# Fitting an antibody to cyanophage gp18

How can an antibody cover a patch of greasy side chains while also satisfying the charged and polar groups around it? That is the problem posed by this site on the cyanophage baseplate Pam3 plug gp18 domain-containing protein. All structures and binding effects here are computed, not measured.

Target sequence: MKGIPLKPVPSQTLSVLLNGQNCQISVFQKSTGVYLDLYLNNSPIVSAVLCHDRVRLVRSDYLGFVGDLTFVDTQGHADPEYTGLGSRFVLAYMEPLEL

Starting antibody Fv: VH: EVQLVESGGGLVQPGGSLRLSCAASGFTFSDHWMNWVRQAPGKGLEWVGEIRNKAKGYTTHYAESVKGRFTISRDDSKNSLYLQMNSLKTEDTAVYYCARFPQGLFDIFSKDYRGDPWGQGTTVTVSS VL: DIVMTQTPLSLSVTPGQPASISCKSSQSLEAIVPLYQLNWVLQKPGQSPQRLIYEGSKRSSGVPDRFSGSGSGTDFTLKISRVEAEDVGVYYCMQYKELATFGQGTKLEIK

Predicted structure:
């Protein structure tokens, strides 16, 4: 599995290649938590998904995205918040064989 | 409270057969992969095999030392894990544990902070 | 199969003194830094095994803070800062990256 580098900021967008897939990921904080958008080849896969610790974000069996994404609290079991992005809270890409 | 309880151990002659059971409670058994581990007298822990959940097709894997002789099965409606042991050898003499191990870091069930439970074990003695 | 090599196989420690156990894997156990697919398991005399440390460094509930796990990649260490009488038993490292395998065990005794 692969860590996707994030900055500890309230809103960010990044481009990343995941298993040959051209992805755009937006990660943004609201009062209720951290949310994620995923685009594959400029087409939306998931939009405004609330991120929880170790909960699959895409569940890719039917959406055409190979693999899945999750946040991981490396220090405990808390849901992500923006001040810990890229350090305590890591966004991980999981290959299909890892699922 | 999460519990695993093994049963079915006993004395059996070489070449004989025995079926072990493991009763699970306190968690959603059907969501988890399950494992058998054994410990020969005075020896370390040896993984025997696993059975995966329904989402993974109930696939099984075995240690080379038992492959072809042992069969792991489960009944999710009874929260039960089984080990069928055939063609038993004296070197199969051990305490047999059932255990739940992590399936990876990112399975939703890895949030069970009460850990990777082990049973109390059941003793199998293979002797003439 | 991932081979787990544990050293030492036996320790005799004076109460209050530190202890250190090393575990090496034949393949990287990295999931995502600093998390590893490695557990430390303690079997106290006459008891079944119990998880002590998970994900390489996290203590299970009820485990005293004198126990710490560290390491990276293929090299892992369990440390006990001050050994107590209740710490006697056999310590195993266990990987779960690809099927489960155990180290040989380290027997800890009080001198």
């Amino acid at each position: 599995m692969k860590g996707i580098p994030l900055k500890p900021v309230p809103s960010q967008t990044l481009s990343v290649l995941l298993n040959g897939q051209n992805c755009q990921i937006s990660v943004f904080q609201k009062s209720t938590g951290v949310y994620l958008d995923l685009y594959l080849n400029n087409s939306p896969i998931v939009s405004a998904v609330l991120c929880h610790d170790r909960v699959r974000l895409v569940r890719s069996d039917y959406l055409g995205f190979v693999g899945d994404l999750t946040f991981v609290d490396t220090q405990g079991h808390a849901d992500p918040e923006y001040t810990g992005l890229g350090s305590r809270f890591v966004l991980a890409y999981m290959e299909p064989l890892e699922l | 409270e999460v519990q695993l309880v093994e049963s079915g151990g006993g004395l059996v002659q070489p070449g004989g057969s025995l079926r072990l059971s493991c009763a699970a409670s306190g968690f959603t058994f059907s969501d988890h992969w399950m494992n058998w581990v054994r410990q020969a007298p005075g020896k370390g822990l040896e993984w025997v095999g696993e059975i995966r959940n329904k989402a993974k097709g109930y696939t099984t894997h075995y240690a080379e030392s038992v492959k072809g002789r042992f069969t792991i099965s489960r009944d999710d409606s009874k929260n039960s894990l089984y080990l069928q042991m055939n063609s038993l050898k004296t070197e199969d003499t051990a305490v047999y544990y059932c255990a739940r191990f992590p399936q990876g870091l990112f399975d939703i069930f890895s949030k069970d902070y009460r850990g990777d439970p082990w049973g109390q074990g059941t003793t199998v003695t293979v002797s003439s | 199969d991932i081979v787990m090599t544990q050293t030492p196989l036996s320790l005799s420690v004076t109460p209050g003194q530190p202890a250190s156990i090393s575990c090496k894997s034949s393949q990287s156990l990295e999931a995502i830094v600093p998390l590893y697919q490695l557990n430390w398991v303690l079997q106290k005399p006459g008891q079944s095994p119990q998880r002590l440390i998970y994900e390489g460094s996290k203590r299970s509930s009820g485990v005293p803070d004198r126990f710490s796990g560290s390491g990276s990649g293929t090299d892992f260490t369990l440390k006990i800062s001050r050994v107590e009488a209740e710490d006697v038993g056999v310590y195993y490292c266990m990987q779960y990256k690809e099927l489960a395998t155990f180290g040989q065990g380290t027997k800890l005794e009080i001198k």

H: and L: mark the antibody's heavy and light chains, and residues without a prefix belong to the target. Numbering is sequential along each chain. Each trial mutates the working design, the best so far, and is compared with it.

## H:D107->G and L:L35->V

What comes of shrinking a residue in each of CDR-H3 and CDR-L1?

Predicted binding stays about the same, and neither mutation is kept. H:107 has no lasting target contact in either form, while valine at L:35 preserves leucine's nonpolar contact with T74.

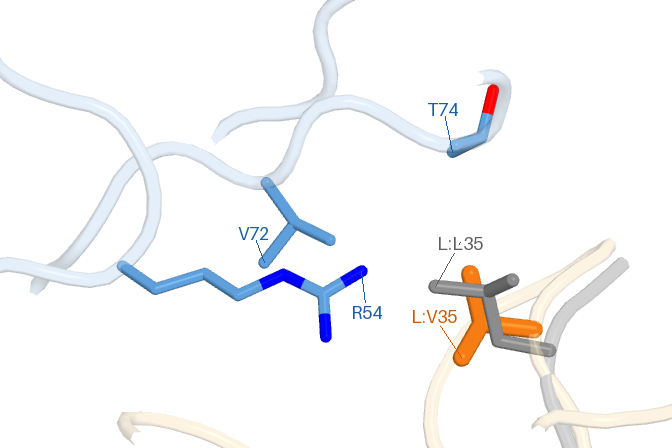
L:L35->V near R54, V72 and T74, with the old side chain gray, the new one orange and target residues blue. Each close-up shows one of several predicted models, with close polar atoms joined by dashes; the text follows the consensus of the predictions, so the two can differ.

## H:Y113->F and L:K58->R

Do conservative swaps in CDR-H3 and CDR-L2 matter?

The pair comes out level in the prediction and is dropped. H:F113 sits more snugly against H77. L:R58 adds a hydrogen bond to the G76 backbone but, like lysine, holds a positive charge near R54.

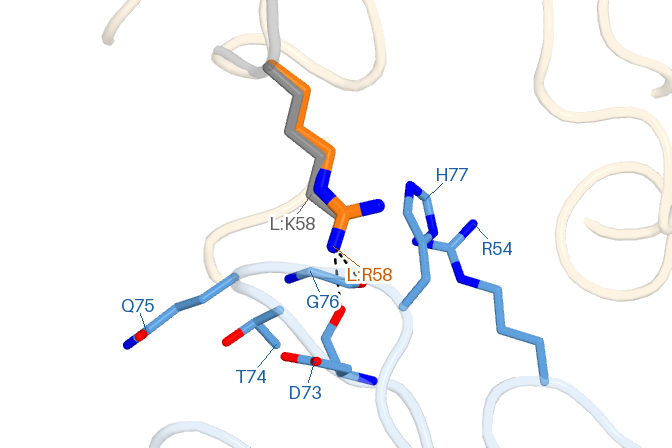
L:K58->R beside R54, D73 and G76.

## L:I32->T and L:L35->H

What if CDR-L1 becomes more polar?

Binding is predicted to diminish sharply, so both mutations are discarded. L:I32 normally rests against M1, G3, V90 and A92, and L:L35 against T74. The variant has no reliable pose, but polar groups plausibly suit this largely nonpolar patch poorly.

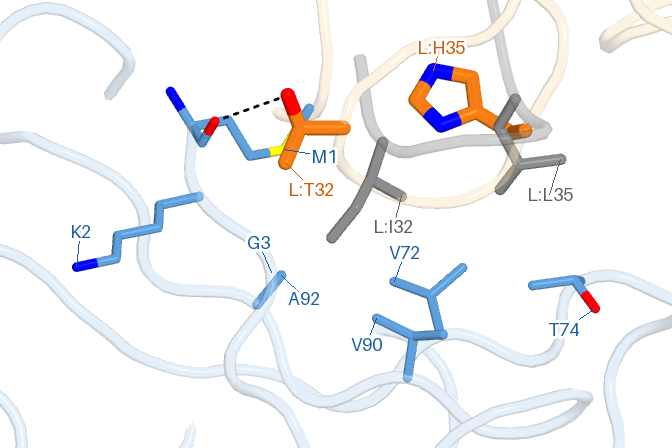
L:I32->T and L:L35->H with M1, T74, V90 and A92.

## H:I108->W and L:V33->P

How does tryptophan in CDR-H3 fare alongside proline in CDR-L1?

The pair is predicted to improve binding and enters the working design. Where isoleucine only grazes R54 and V55, the broad indole lies against M1, R54 and V72, and neighboring H:F109 gains L99. L:33 makes no steady contact before or after. The added packing is a likely explanation, although proline could also help by stiffening its loop.

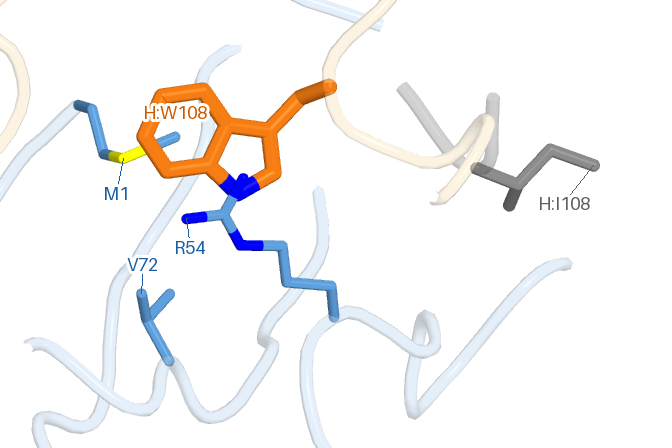
H:I108->W with M1, R54 and V72, the old binder laid onto the new pose.

## L:L35->F and L:E55->M

What about a ring in CDR-L1 and methionine in CDR-L2?

The predicted effect is strongly negative, and the working design stands. No dependable pose emerges. Methionine cannot reproduce the salt bridge from L:E55 to R54, and phenylalanine may crowd T74, where leucine fits.

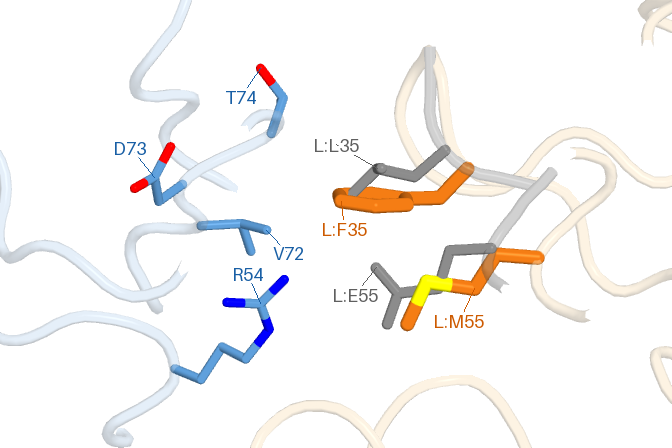
L:L35->F and L:E55->M near R54, V72 and T74.

## H:F106->V and L:L35->S

What follows from trimming hydrophobic side chains in CDR-H3 and CDR-L1?

This variant is far less likely to bind, by the model, and is set aside. In the working design, H:F106 leans on E98 and L:L35 on T74. Smaller replacements may give up that packing, but there is no trustworthy pose to check.

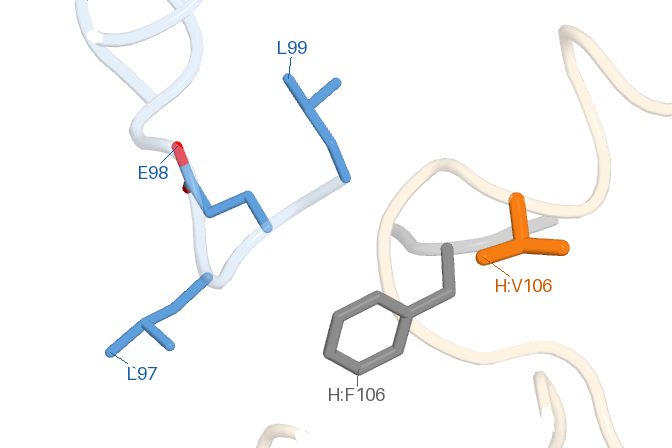
H:F106->V beside L97, E98 and L99.

## H:Y113->S and L:E55->Y

Suppose CDR-H3 gives up a tyrosine and CDR-L2 receives one?

The pair comes out far behind in the prediction and is rejected. Its placement is uncertain, but it removes both the ring against H77 and the acid paired with R54. Either loss could matter.

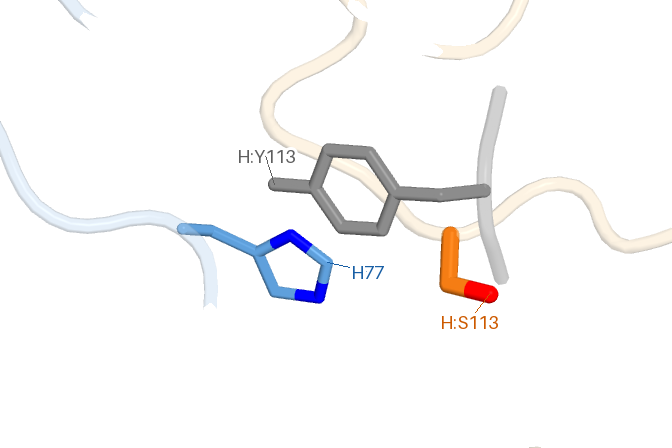
H:Y113->S near H77, the variant laid onto the earlier design's pose.

## L:I32->F

Does it matter which hydrophobic side chain fills this CDR-L1 position?

Phenylalanine is predicted to impair binding, so isoleucine stays. The ring meets the same M1, G3, V90 and A92, yet H:K56 and H:F109 lose L99, and L:K58 lets go of Q75. Despite some new CDR-H3 packing, the extra bulk seems to disturb the wider fit.

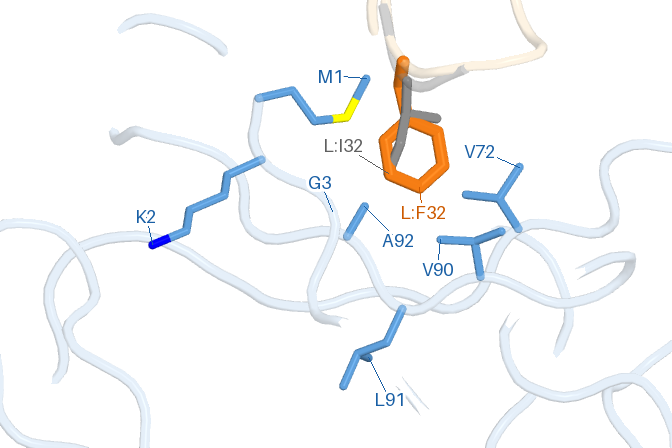
L:I32->F among M1, G3, V90 and A92.

## H:F109->Y and L:L35->N

What do a hydroxyl in CDR-H3 and an amide in CDR-L1 do?

Together they are predicted to diminish binding greatly, and neither is retained. H:F109 ordinarily nestles among R54, R56, T70, M94 and L99, while L:L35 covers T74. Burying polar groups there may be costly, though the variant cannot be placed with confidence.

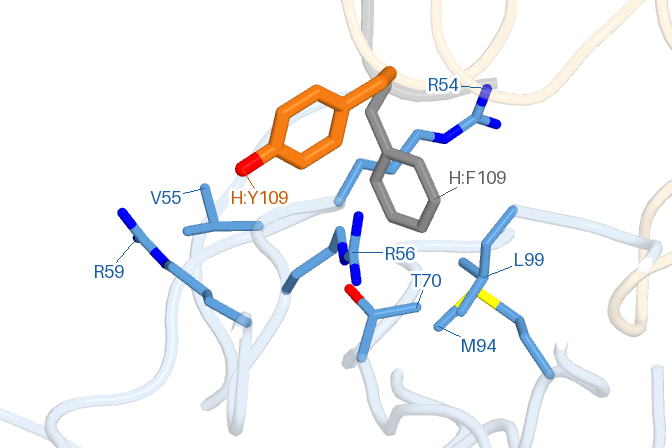
H:F109->Y with R54, R56, T70, M94 and L99, the variant laid onto the earlier design's pose.

## H:L105->Y and H:F109->Y

How does CDR-H3 respond to two new tyrosines?

The predicted effect is negative, and both are dropped. The pose shifts: H:105 trades packing against M1 and E98 for a faint touch on L99, and H:Y109 leaves phenylalanine's niche for R59. A new salt bridge from H:K111 to D79 apparently does not compensate.

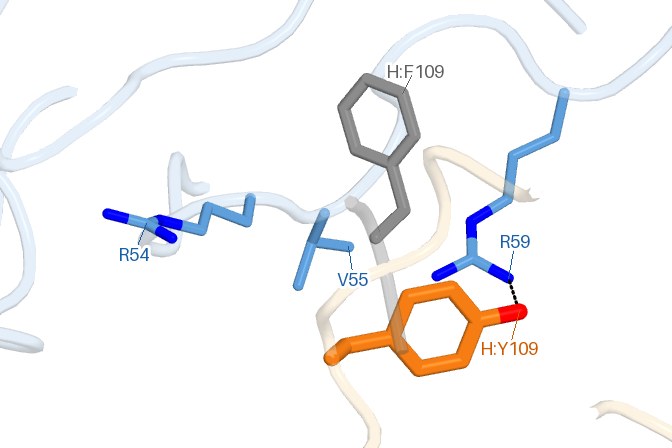
H:F109->Y with R54, V55 and R59, the old binder laid onto the new pose.

## H:W108->F and L:K58->N

What happens with a smaller CDR-H3 ring and a neutral amide in CDR-L2?

Predicted binding is essentially unchanged, as is the working design. H:F108 keeps M1 and R54 but loses V72. L:N58 removes the like charge near R54 and hydrogen-bonds to the backbone of T74 instead of D73. Gains and losses may cancel.

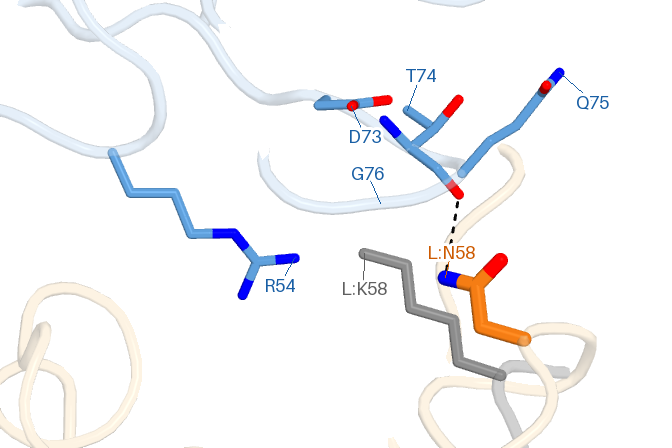
L:K58->N near R54, D73, T74 and Q75.

## H:Y58->G

What is the effect of removing a CDR-H2 side chain?

The mutation is predicted to boost binding and is carried forward. Neither residue steadily touches the target, so direct contacts do not explain it. Elsewhere H:W108 gains M94 and H:F109 gains V55, perhaps through an indirect adjustment of the loops.

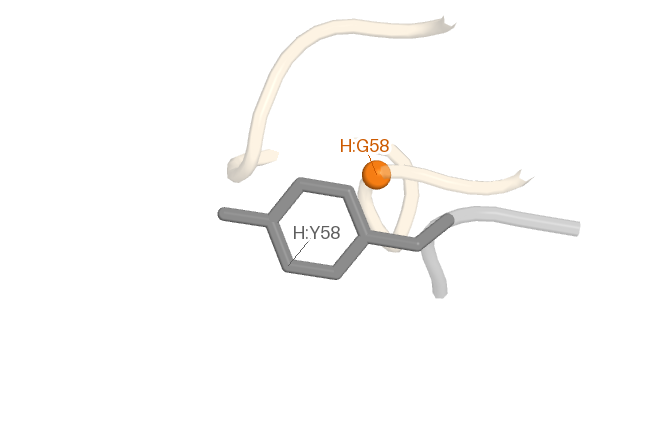
H:Y58->G, with no target residue close enough to be drawn.

## L:K58->T

How does threonine compare with lysine in CDR-L2?

It comes out behind in the prediction and is not kept. Lysine hydrogen-bonds to the D73 and G76 backbones and lies along T74 and Q75, whereas threonine merely brushes T74. Losing nearly all hold on this loop seems to outweigh any relief of repulsion from R54.

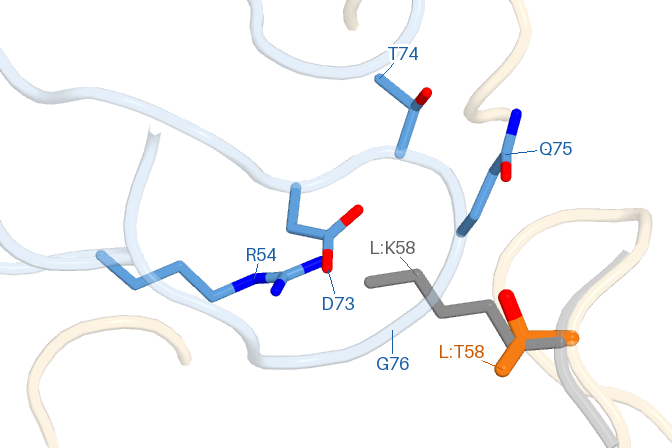
L:K58->T beside R54 and the stretch from D73 to G76.

## H:F106->Y and H:W108->I

What if CDR-H3 takes a tyrosine and returns to its original isoleucine?

The model makes this variant less likely to bind, so it is discarded. H:Y106 settles against E98, but H:I108 keeps only M1, giving up R54, V72 and M94. This fits a preference for a broad ring at H:108, though the mutations are not separated.

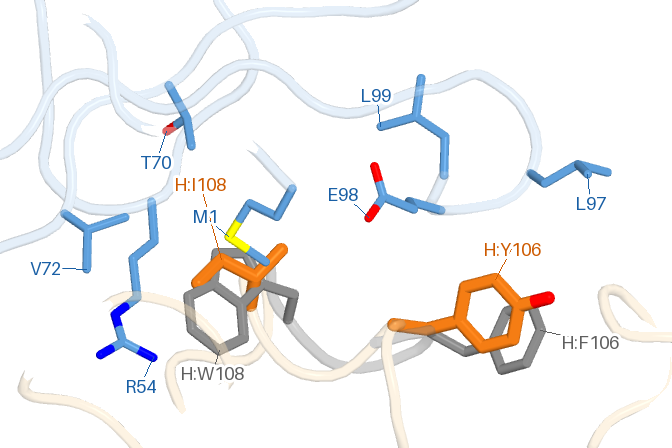
H:W108->I and H:F106->Y with M1, R54, V72 and E98.

## H:F106->Q and L:A31->L

Do glutamine in CDR-H3 and leucine in CDR-L1 shift the balance?

The predicted effect is neutral, and neither is adopted. H:F106 only skims L97 and L99 at this stage, so glutamine's lack of contact may cost little. L:L31 fits more closely against M1, while some CDR-H3 packing slips away.

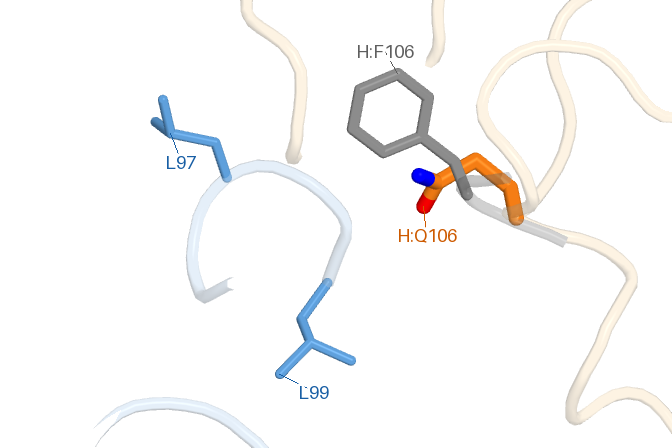
H:F106->Q near L97 and L99.

## L:P34->N and L:K58->N

What do asparagines in CDR-L1 and CDR-L2 bring?

They come out ahead in the prediction and join the working design. L:N34 keeps proline's contact with T74 and adds a hydrogen bond to the S87 backbone. L:N58 retains Q75 but sheds lysine's charge and hydrogen bonds. The new bond and reduced repulsion from R54 could both contribute.

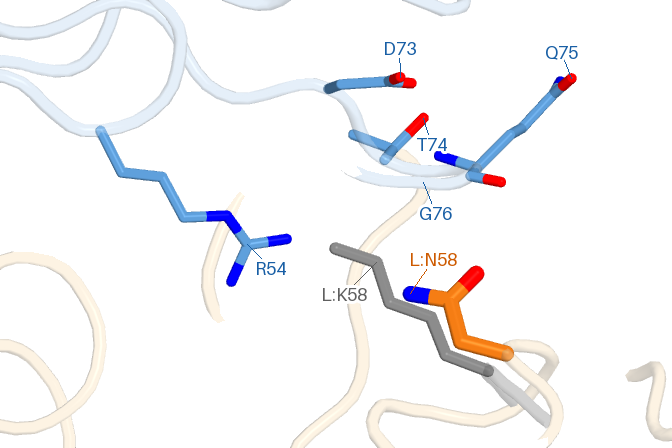
L:K58->N with R54, D73, Q75 and G76.

## H:L105->P and L:N58->H

Where do proline in CDR-H3 and histidine in CDR-L2 lead?

Binding is predicted to improve, and both are kept. L:H58 hydrogen-bonds to the D73 and G76 backbones and lies along T74 to G76, probably without lysine's full charge. H:P105 retains leucine's contacts with M1, M94 and E98, while the backbones of H:F106 and E98 form a new hydrogen bond. Neither mutation can take sole credit.

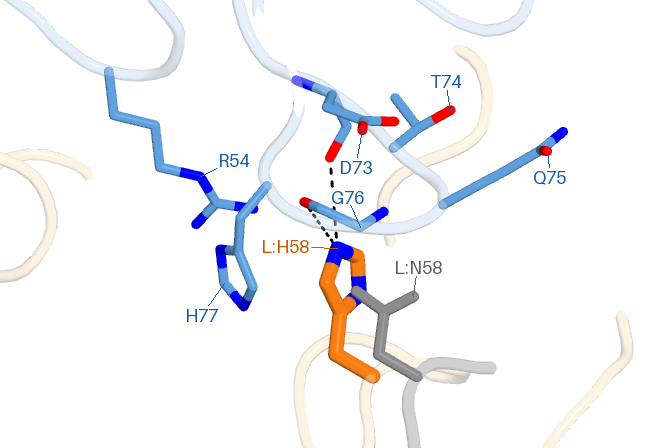
L:N58->H beside R54 and the stretch from D73 to H77.

## H:P105->M

What changes when flexible methionine takes this CDR-H3 position?

It is predicted to impair binding, so proline remains. Contacts with M1, M94 and E98 persist, but the backbone bond between H:F106 and E98 disappears. Since that bond is also absent with leucine, proline probably shapes the loop to make it.

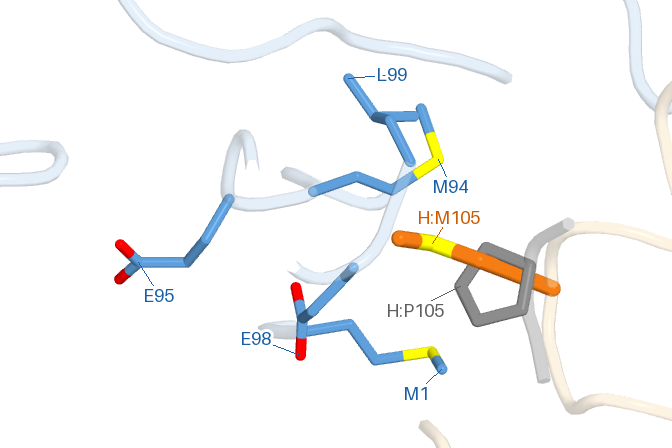
H:P105->M among M1, M94 and E98.

## The resulting design

The best design overall carries H:Y58->G, H:L105->P, H:I108->W, L:V33->P, L:P34->N and L:K58->H. It comes out far ahead of the start in the prediction, with a confidently modelled interface.

Final sequence: VH: EVQLVESGGGLVQPGGSLRLSCAASGFTFSDHWMNWVRQAPGKGLEWVGEIRNKAKGGTTHYAESVKGRFTISRDDSKNSLYLQMNSLKTEDTAVYYCARFPQGPFDWFSKDYRGDPWGQGTTVTVSS VL: DIVMTQTPLSLSVTPGQPASISCKSSQSLEAIPNLYQLNWVLQKPGQSPQRLIYEGSHRSSGVPDRFSGSGSGTDFTLKISRVEAEDVGVYYCMQYKELATFGQGTKLEIK

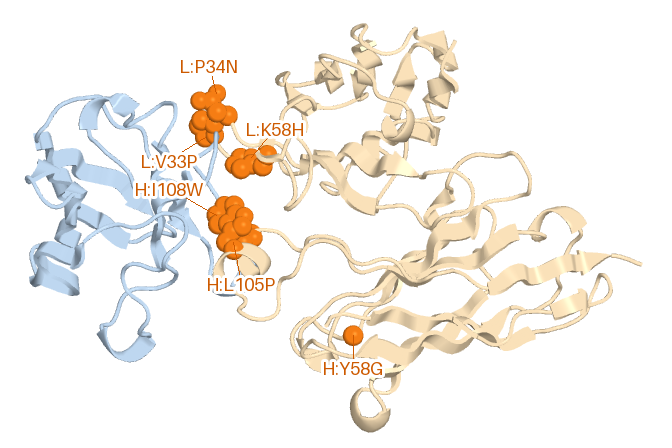
The whole final complex, with the target pale blue, the binder pale orange and side chains that differ from the start as orange spheres.

## What does this target want from a binder?

The predictions favor a hydrophobic center: broad rings at H:W108 and H:F109 against R54, T70 and M94, and aliphatic side chains at L:I32 and L:L35 across M1, V72, T74, V90 and A92. Loop shape also appears to count, with proline preferred at H:105 and glycine over tyrosine at H:58.

Around that center, the favored design places polar partners: L:E55 opposite R54, L:Y54 at H77, and L:H58, L:N34 and H:K56 bonding to exposed target backbone.

The predictions argue against phenylalanine at L:32, threonine at L:58 and methionine at H:105. More tentatively, because these mutations come only in pairs, they discourage polar or aromatic residues at L:35, tyrosine at H:109, and loss of the ring at H:108 or the acid at L:55.